User: The target is a plasmid stabilization protein from Hyphomicrobiales.

Target sequence: MKLTPTKPFLRDLKGLSKTDAYAVAEAMALFMREPHTRGLNFEKVTSRSGYFTIRGTYSIRVLLFQDGREDYSAVAVGNHDYIYASYFKK

Starting minibinder: SKELLRRTAEKALALDGTGDDDAVLRVLMEFANEGPESKEARANFVEGLKIILDTGSARKIADYFASLA

Here is the predicted structure of the unmutated complex.
Amino acid sequence: MKLTPTKPFLRDLKGLSKTDAYAVAEAMALFMREPHTRGLNFEKVTSRSGYFTIRGTYSIRVLLFQDGREDYSAVAVGNHDYIYASYFKK
Amino acid sequence: SKELLRRTAEKALALDGTGDDDAVLRVLMEFANEGPESKEARANFVEGLKIILDTGSARKIADYFASLA
């Protein structure tokens, strides 16, 4: 899998705690090599075509947009409420 | 590969002093996208990401990758 960061994602990433940011880094590395690893929970976002999530921590998700068959953009990172209640309402 | 590590170090060094953290992160992502599927490559990417998040220093990224090559 190819993963391209976006400016909004980089801004979100810089706002996380170091512990959470490190866990997100591990999840991104794992997604690029082993995207279907069980703990990663790579899945579609219901009702948002082209959007997927992966698990960074129990509470932190990385929001992805599919640009191609194996090409994804990292577009946001944050907790569940940020991704589903705030990001998509903007 | 040692060539990829060396090239990654060179790309990061070229960004030293620019203040362009986004460009440095893209260099790390290119390393991760082009590199071998190995535990070592994943660890190198994660360490590079930690360094830029902790320090904002493209030079420290360059030094890290150069030390591996």
């Amino acid at each position: 899998m190819k993963l391209t960061p976006t400016k909004p994602f980089l801004r979100d990433l810089k706002g996380l705690s170091k512990t959470d940011a490190y866990a997100v880094a591990e999840a991104m590395a794992l997604f690029m090599r082993e995207p279907h690893t069980r703990g990663l929970n790579f899945e579609k976002v219901t009702s948002r075509s082209g959007y997927f999530t992966i698990r960074g921590t129990y509470s932190i998700r990385v929001l992805l947009f599919q640009d191609g068959r194996e090409d994804y953009s990292a577009v946001a990172v944050g907790n569940h409420d940020y991704i589903y209640a705030s990001y998509f309402k903007k | 590969s040692k060539e990829l590590l060396r090239r990654t170090a060179e790309k990061a060094l070229a960004l030293d002093g620019t203040g362009d953290d986004d460009a440095v992160l893209r260099v790390l992502m290119e390393f991760a996208n082009e590199g071998p599927e190995s535990k070592e490559a994943r660890a190198n990417f994660v360490e590079g990401l930690k360094i830029i998040l902790d320090t904002g220093s493209a030079r420290k990224i360059a030094d890290y990758f150069a030390s591996l090559a």

Reply: All structures and effects on binding described here are computed predictions, not measurements.

User: The first step is K50W, in the binder's helix 3. What happens?

Reply: K50 rests against the target's Y22. With tryptophan there, predicted binding is reduced, and the binder has no reliable placement. The rigid ring may fit poorly where a flexible chain lay. The starting design remains the current lead.

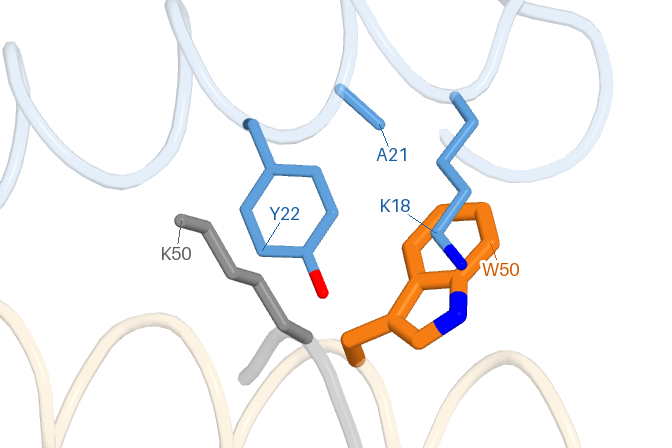
K50W beside target K18, A21 and Y22, with the old side chain gray, the new one orange and target residues blue. Here and below, any dashes link polar atoms that lie close in one sampled model; only those that persist from model to model count as bonds in the text.

User: What about D54W, a turn further along?

Reply: D54 forms a salt bridge with target K18 and a hydrogen bond with Y22. The substitution is predicted to be harmful and is dropped. No trustworthy pose emerges, but tryptophan lacks the charge to pair with lysine, which probably matters.

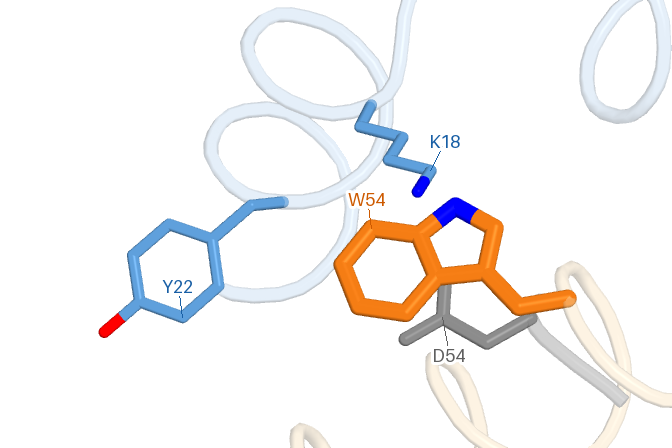
D54W with target K18 and Y22.

User: And D21F, in helix 2?

Reply: D21 makes a salt bridge with target K14. Predicted binding is essentially unchanged, so the current lead stays. Phenylalanine still lies against K14, suggesting that the charge pair is dispensable or that nonpolar contact makes up for it.

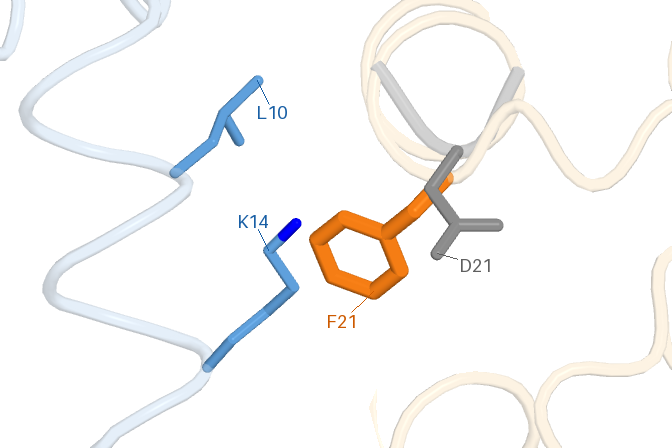
D21F with target L10 and K14.

User: How does V46G fare?

Reply: V46, in helix 3, sits against target A25 and E26. Glycine is expected to hurt and is not kept. The binder's position becomes uncertain, plausibly because glycine removes the packing side chain and loosens the helix.

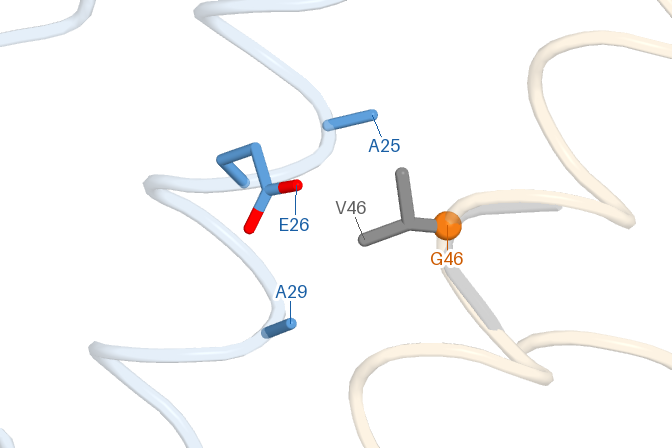
V46G laid onto the earlier design's pose, near target A25, E26 and A29.

User: What does R26N do?

Reply: R26, in helix 2, only grazes target P5 and T6. The change is predicted to be harmless, with no gain to carry forward. Asparagine still brushes P5, so there seems to be little contact to lose.

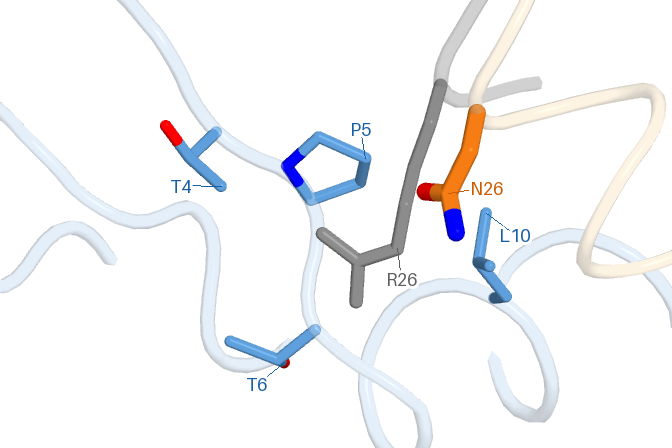
R26N with target T4, P5, T6 and L10.

User: And P36W, in the loop between helices 2 and 3?

Reply: The backbone of P36 hydrogen-bonds to target R33. Predicted binding is reduced, so proline stays. The variant cannot be placed with confidence; perhaps proline shapes the loop for that bond, or tryptophan is too bulky.

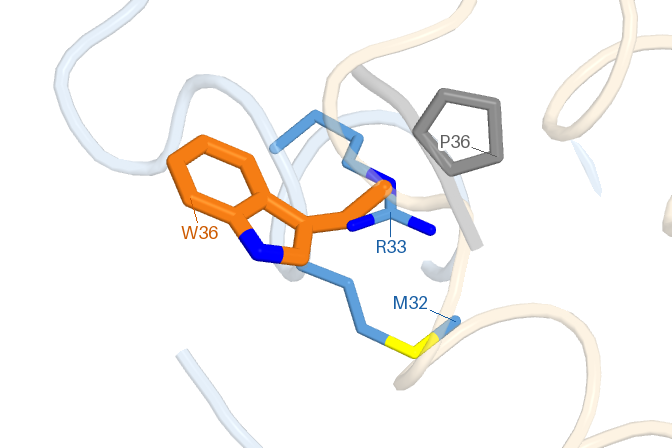
P36W laid onto the earlier design's pose, near target M32 and R33.

User: What comes of L49V?

Reply: L49, in helix 3, contacts target A25. Predicted binding is greatly improved, and this variant becomes the current lead. Valine keeps the A25 contact, while binder R26 now reaches target L10. A shorter side chain opposite the small alanine may let the whole binder settle more snugly.

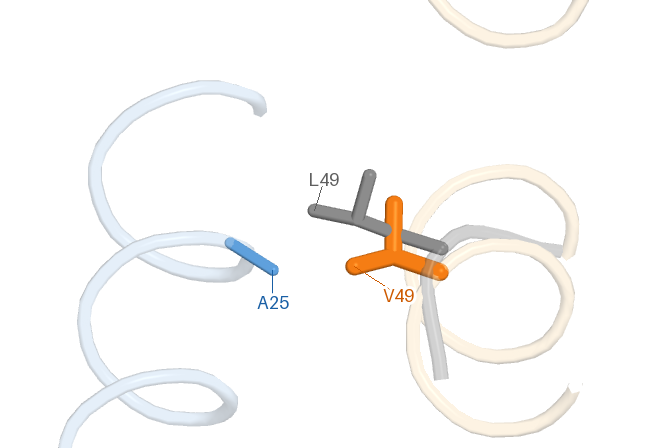
L49V opposite target A25.

User: With V49 in place, what does A32L do?

Reply: A32, in helix 2, touches target M32, and its backbone hydrogen-bonds to target R33. Leucine is expected to help, and it joins L49V in the current lead. It keeps both interactions and adds target A29, although binder M29 loses touch with M32. The larger side chain likely fills a nonpolar space that alanine leaves open.

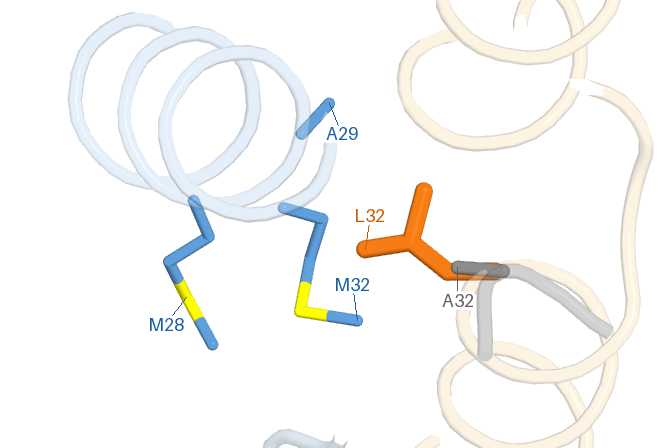
A32L with target M28, A29 and M32.

User: How about V49I?

Reply: V49 lies against target A25. Isoleucine is predicted to be harmful, so valine stays. The A25 contact survives, but binder L25 loses one it makes with target L13 in the current lead. Both leucine and isoleucine trail valine, which suggests that one extra carbon crowds this spot.

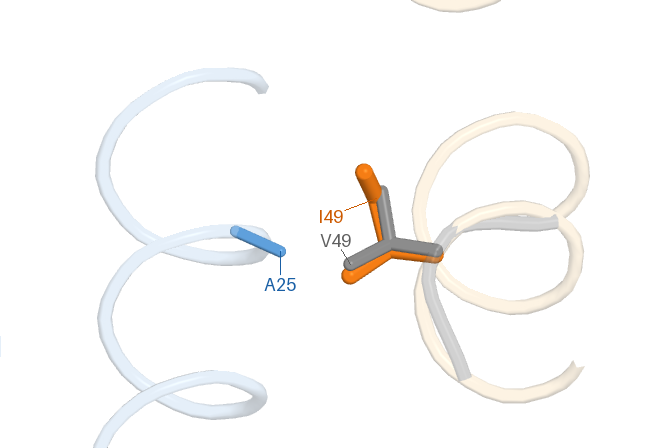
V49I opposite target A25.

User: What happens with R26F?

Reply: In the current lead, R26 hydrogen-bonds to the backbone of target P5 and leans on L10. Predicted binding is reduced, and arginine is retained. The ring touches P5 and L10 without the hydrogen bond. Binder L32 and G35 lose their backbone bonds to target R33, binder R42 comes close to that like charge, and binder L25 leaves target L13. Accommodating the ring may disturb the wider fit.

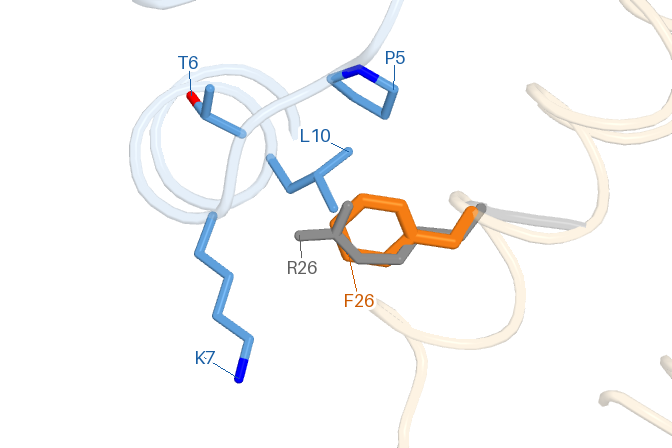
R26F with target P5, T6, K7 and L10.

User: And R26E at the same position?

Reply: This replaces the same arginine, with its links to target P5 and L10, by an acid. Predicted binding is about unchanged, and the current lead stands. Glutamate only skims target P5, K7 and L10. The hydrogen bond therefore looks optional, and phenylalanine's problem is more likely its shape.

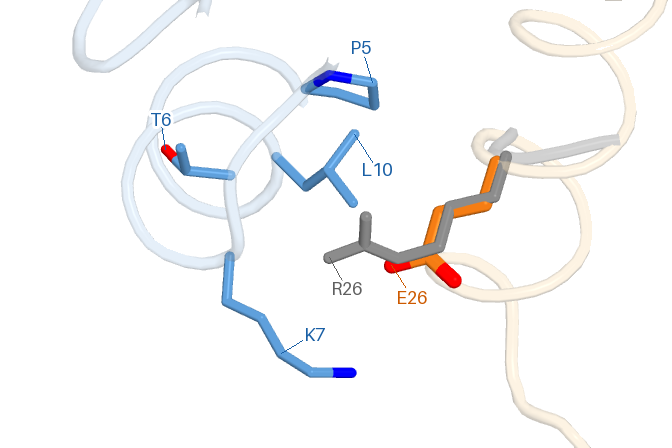
R26E with target P5, T6, K7 and L10.

User: What does N33I do, at the end of helix 2?

Reply: N33 rests on target K2 and hydrogen-bonds to the backbone of L3, in a strand. Isoleucine is expected to hurt badly and is discarded. It touches target M32 instead, while binder D22 loses target L10 and K14, and binder L25 loses L13. A nonpolar side chain cannot bond to the strand, which may unmoor the helix.

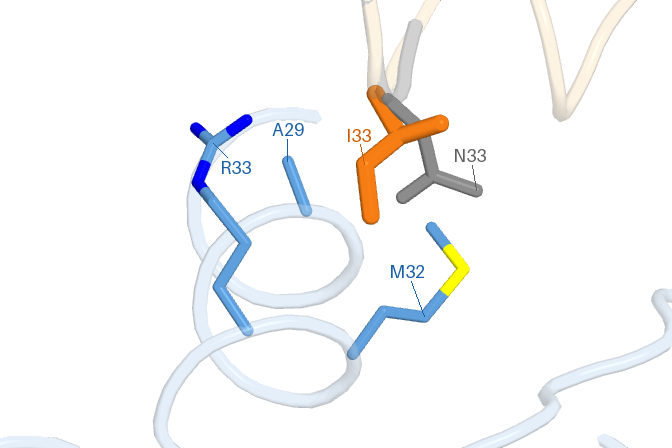
N33I near target A29, M32 and R33, with the old binder laid onto the new pose.

User: How does D22G turn out?

Reply: D22, early in helix 2, forms salt bridges with target K7 and K14 and touches L10. Predicted binding is sharply reduced, so aspartate stays. Glycine hardly reaches target P5 and L10. Binder D21 picks up K14, and binder L25 and R26 pack against P5, but N33 loses its bond to the target strand. The paired salt bridges probably hold helix 2 in register.

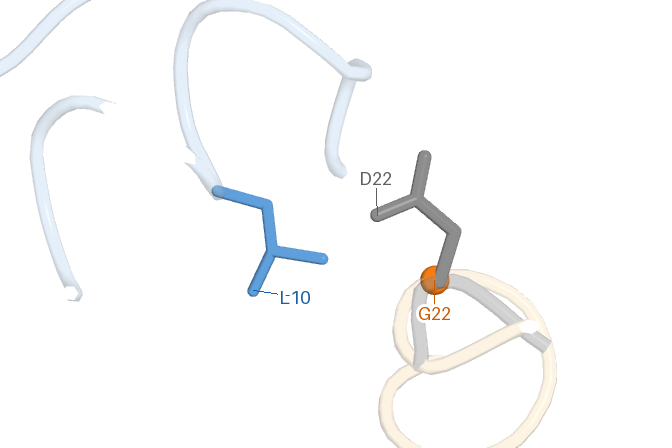
D22G near target L10, with the old binder laid onto the new pose.

User: What about N33T?

Reply: Here a smaller polar residue replaces the asparagine that meets target K2 and L3. It is predicted to be very harmful and is not adopted. The binder shifts, leaving threonine in faint contact with target M32 and R33, and binder D22 loses its bridge to target K14. Polarity alone seems insufficient; the amide's reach and geometry may be needed.

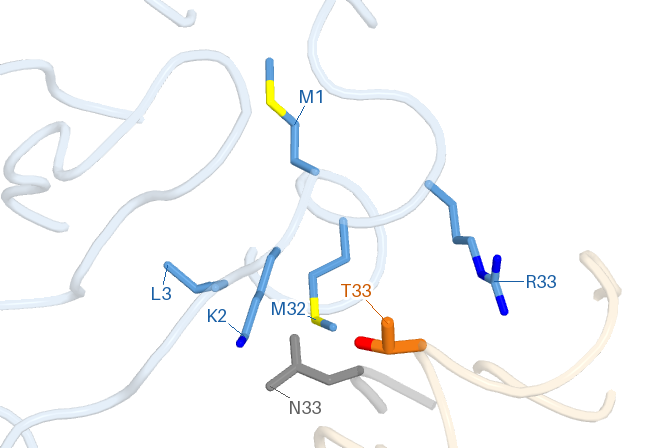
N33T with target M1, K2, L3, M32 and R33.

User: And R42W, in helix 3?

Reply: R42 lies along target A29 and L30 and forms a salt bridge with E34. With tryptophan, predicted binding is greatly reduced, and the current lead is kept. There is no dependable pose to explain why, though the broad ring may not fit against the target helix.

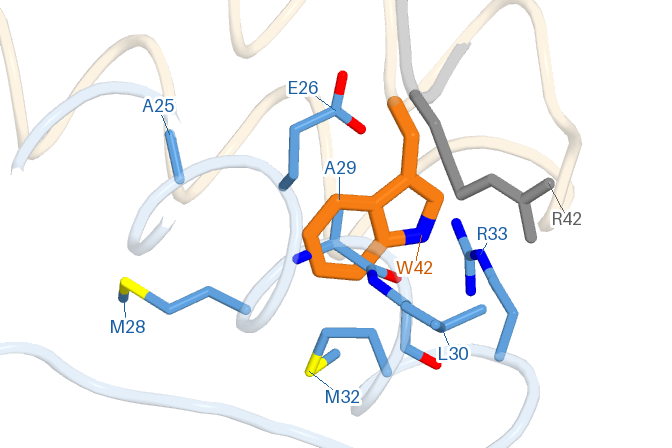
R42W laid onto the earlier design's pose, near target residues including A29, L30 and R33.

User: What is the effect of L53D?

Reply: L53, in helix 3, makes only glancing contact with target K14 and A21. Aspartate is expected to hurt considerably, so leucine remains. The new acid forms a salt bridge with K14, but binder D22 loses its own, and binder R26 and L32 lose their hydrogen bonds to the target. It may be drawing the lysine away from a more useful partner.

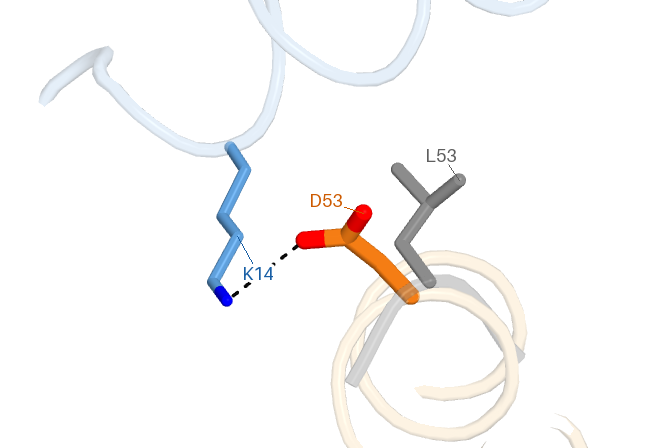
L53D near target K14, with the old binder laid onto the new pose.

User: How about V46L?

Reply: V46 still sits against target A25 and E26. The substitution is predicted to be strongly harmful and is set aside. Leucine touches the same pair, yet binder L25 loses target L13 and binder R26 loses its bond to P5. New contacts from binder D21 and N33 evidently do not compensate. Since glycine also fares poorly, this site seems to need a compact side chain.

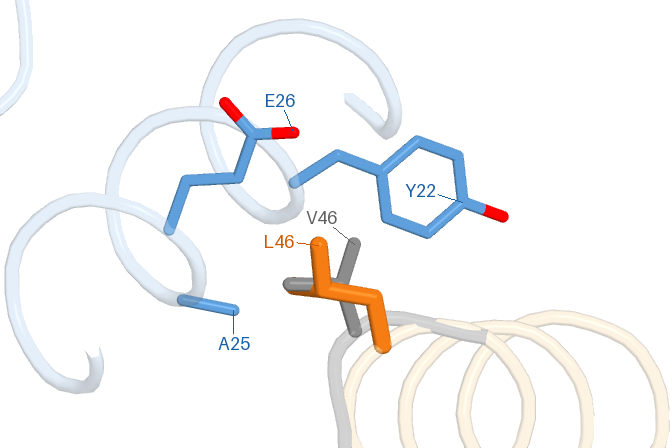
V46L with target Y22, A25 and E26.

User: What does R42G do?

Reply: It removes the side chain that contacts target A29, L30 and E34. Predicted binding is improved, making this the current lead. Glycine just brushes A29, and binder K39 now rests against target R33, which loses its bonds to the backbone of binder L32, G35 and P36. The contacts do not readily explain the gain, but together with the tryptophan result it hints that bulk here gets in the way.

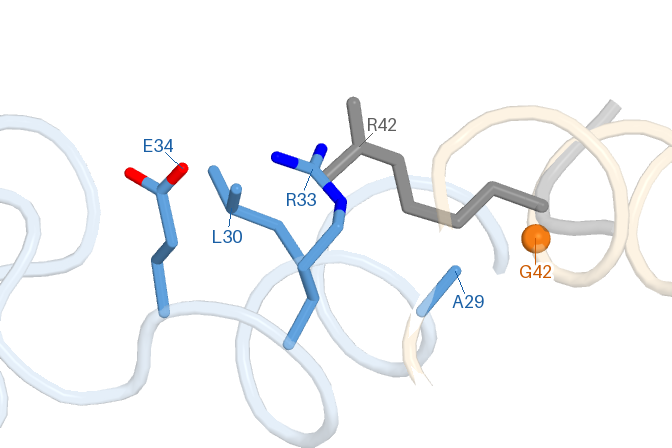
R42G with target A29, L30, R33 and E34.

User: And N33I, now alongside G42?

Reply: N33 still touches target K2 and bonds to the L3 backbone. In this step, predicted binding is greatly reduced, and asparagine stays. Isoleucine now lies against K2 and L3 but offers no hydrogen bond, suggesting that mere contact with the strand is not enough.

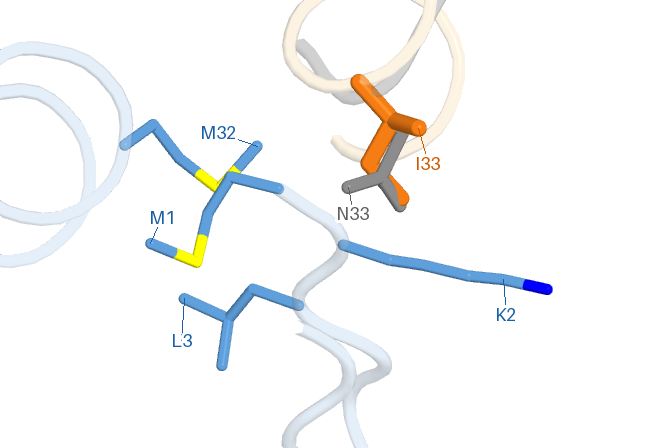
N33I with target M1, K2, L3 and M32.

User: Which design ranks best overall?

Reply: The one combining A32L, R42G and L49V. Its predicted binding is greatly improved over the start, and its interface is modelled with confidence.

Final sequence: SKELLRRTAEKALALDGTGDDDAVLRVLMEFLNEGPESKEAGANFVEGVKIILDTGSARKIADYFASLA

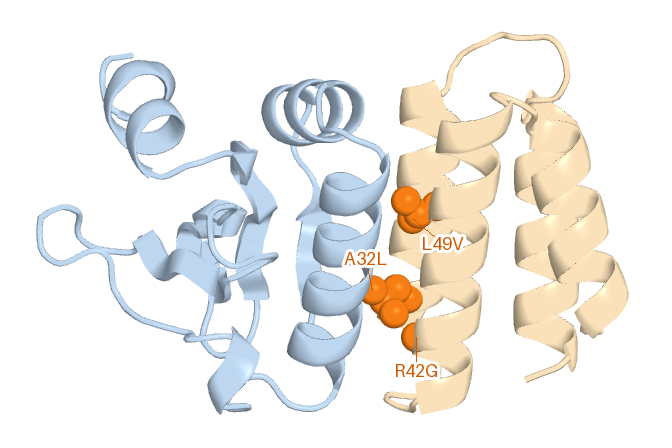
The whole final complex, with the target pale blue, the binder pale orange and side chains that differ from the start as orange spheres.

User: What does this target want from a binder?

Reply: The predictions favor two polar anchors on binder helix 2: an aspartate at 22 for target K7 and K14, and an asparagine at 33 for the backbone of target L3. Between them, binder L25, M29 and L32 cover a largely nonpolar surface that includes target L10, L13, M28 and M32. Of those three positions only 32 is varied, and leucine beats alanine.

On helix 3, they favor compact residues: valines at 46 and 49 opposite target A25, and glycine at 42. Binder K50 and D54 are best kept for target Y22 and K18, as is P36 in the loop. Binder positions 21 and 26 look more forgiving, apart from phenylalanine at 26.

They argue against tryptophan at 36, 42, 50 or 54, enlarging either valine, stripping the side chain from 22 or 46, replacing N33 with isoleucine or threonine, and adding an acid at 53 that may compete for target K14.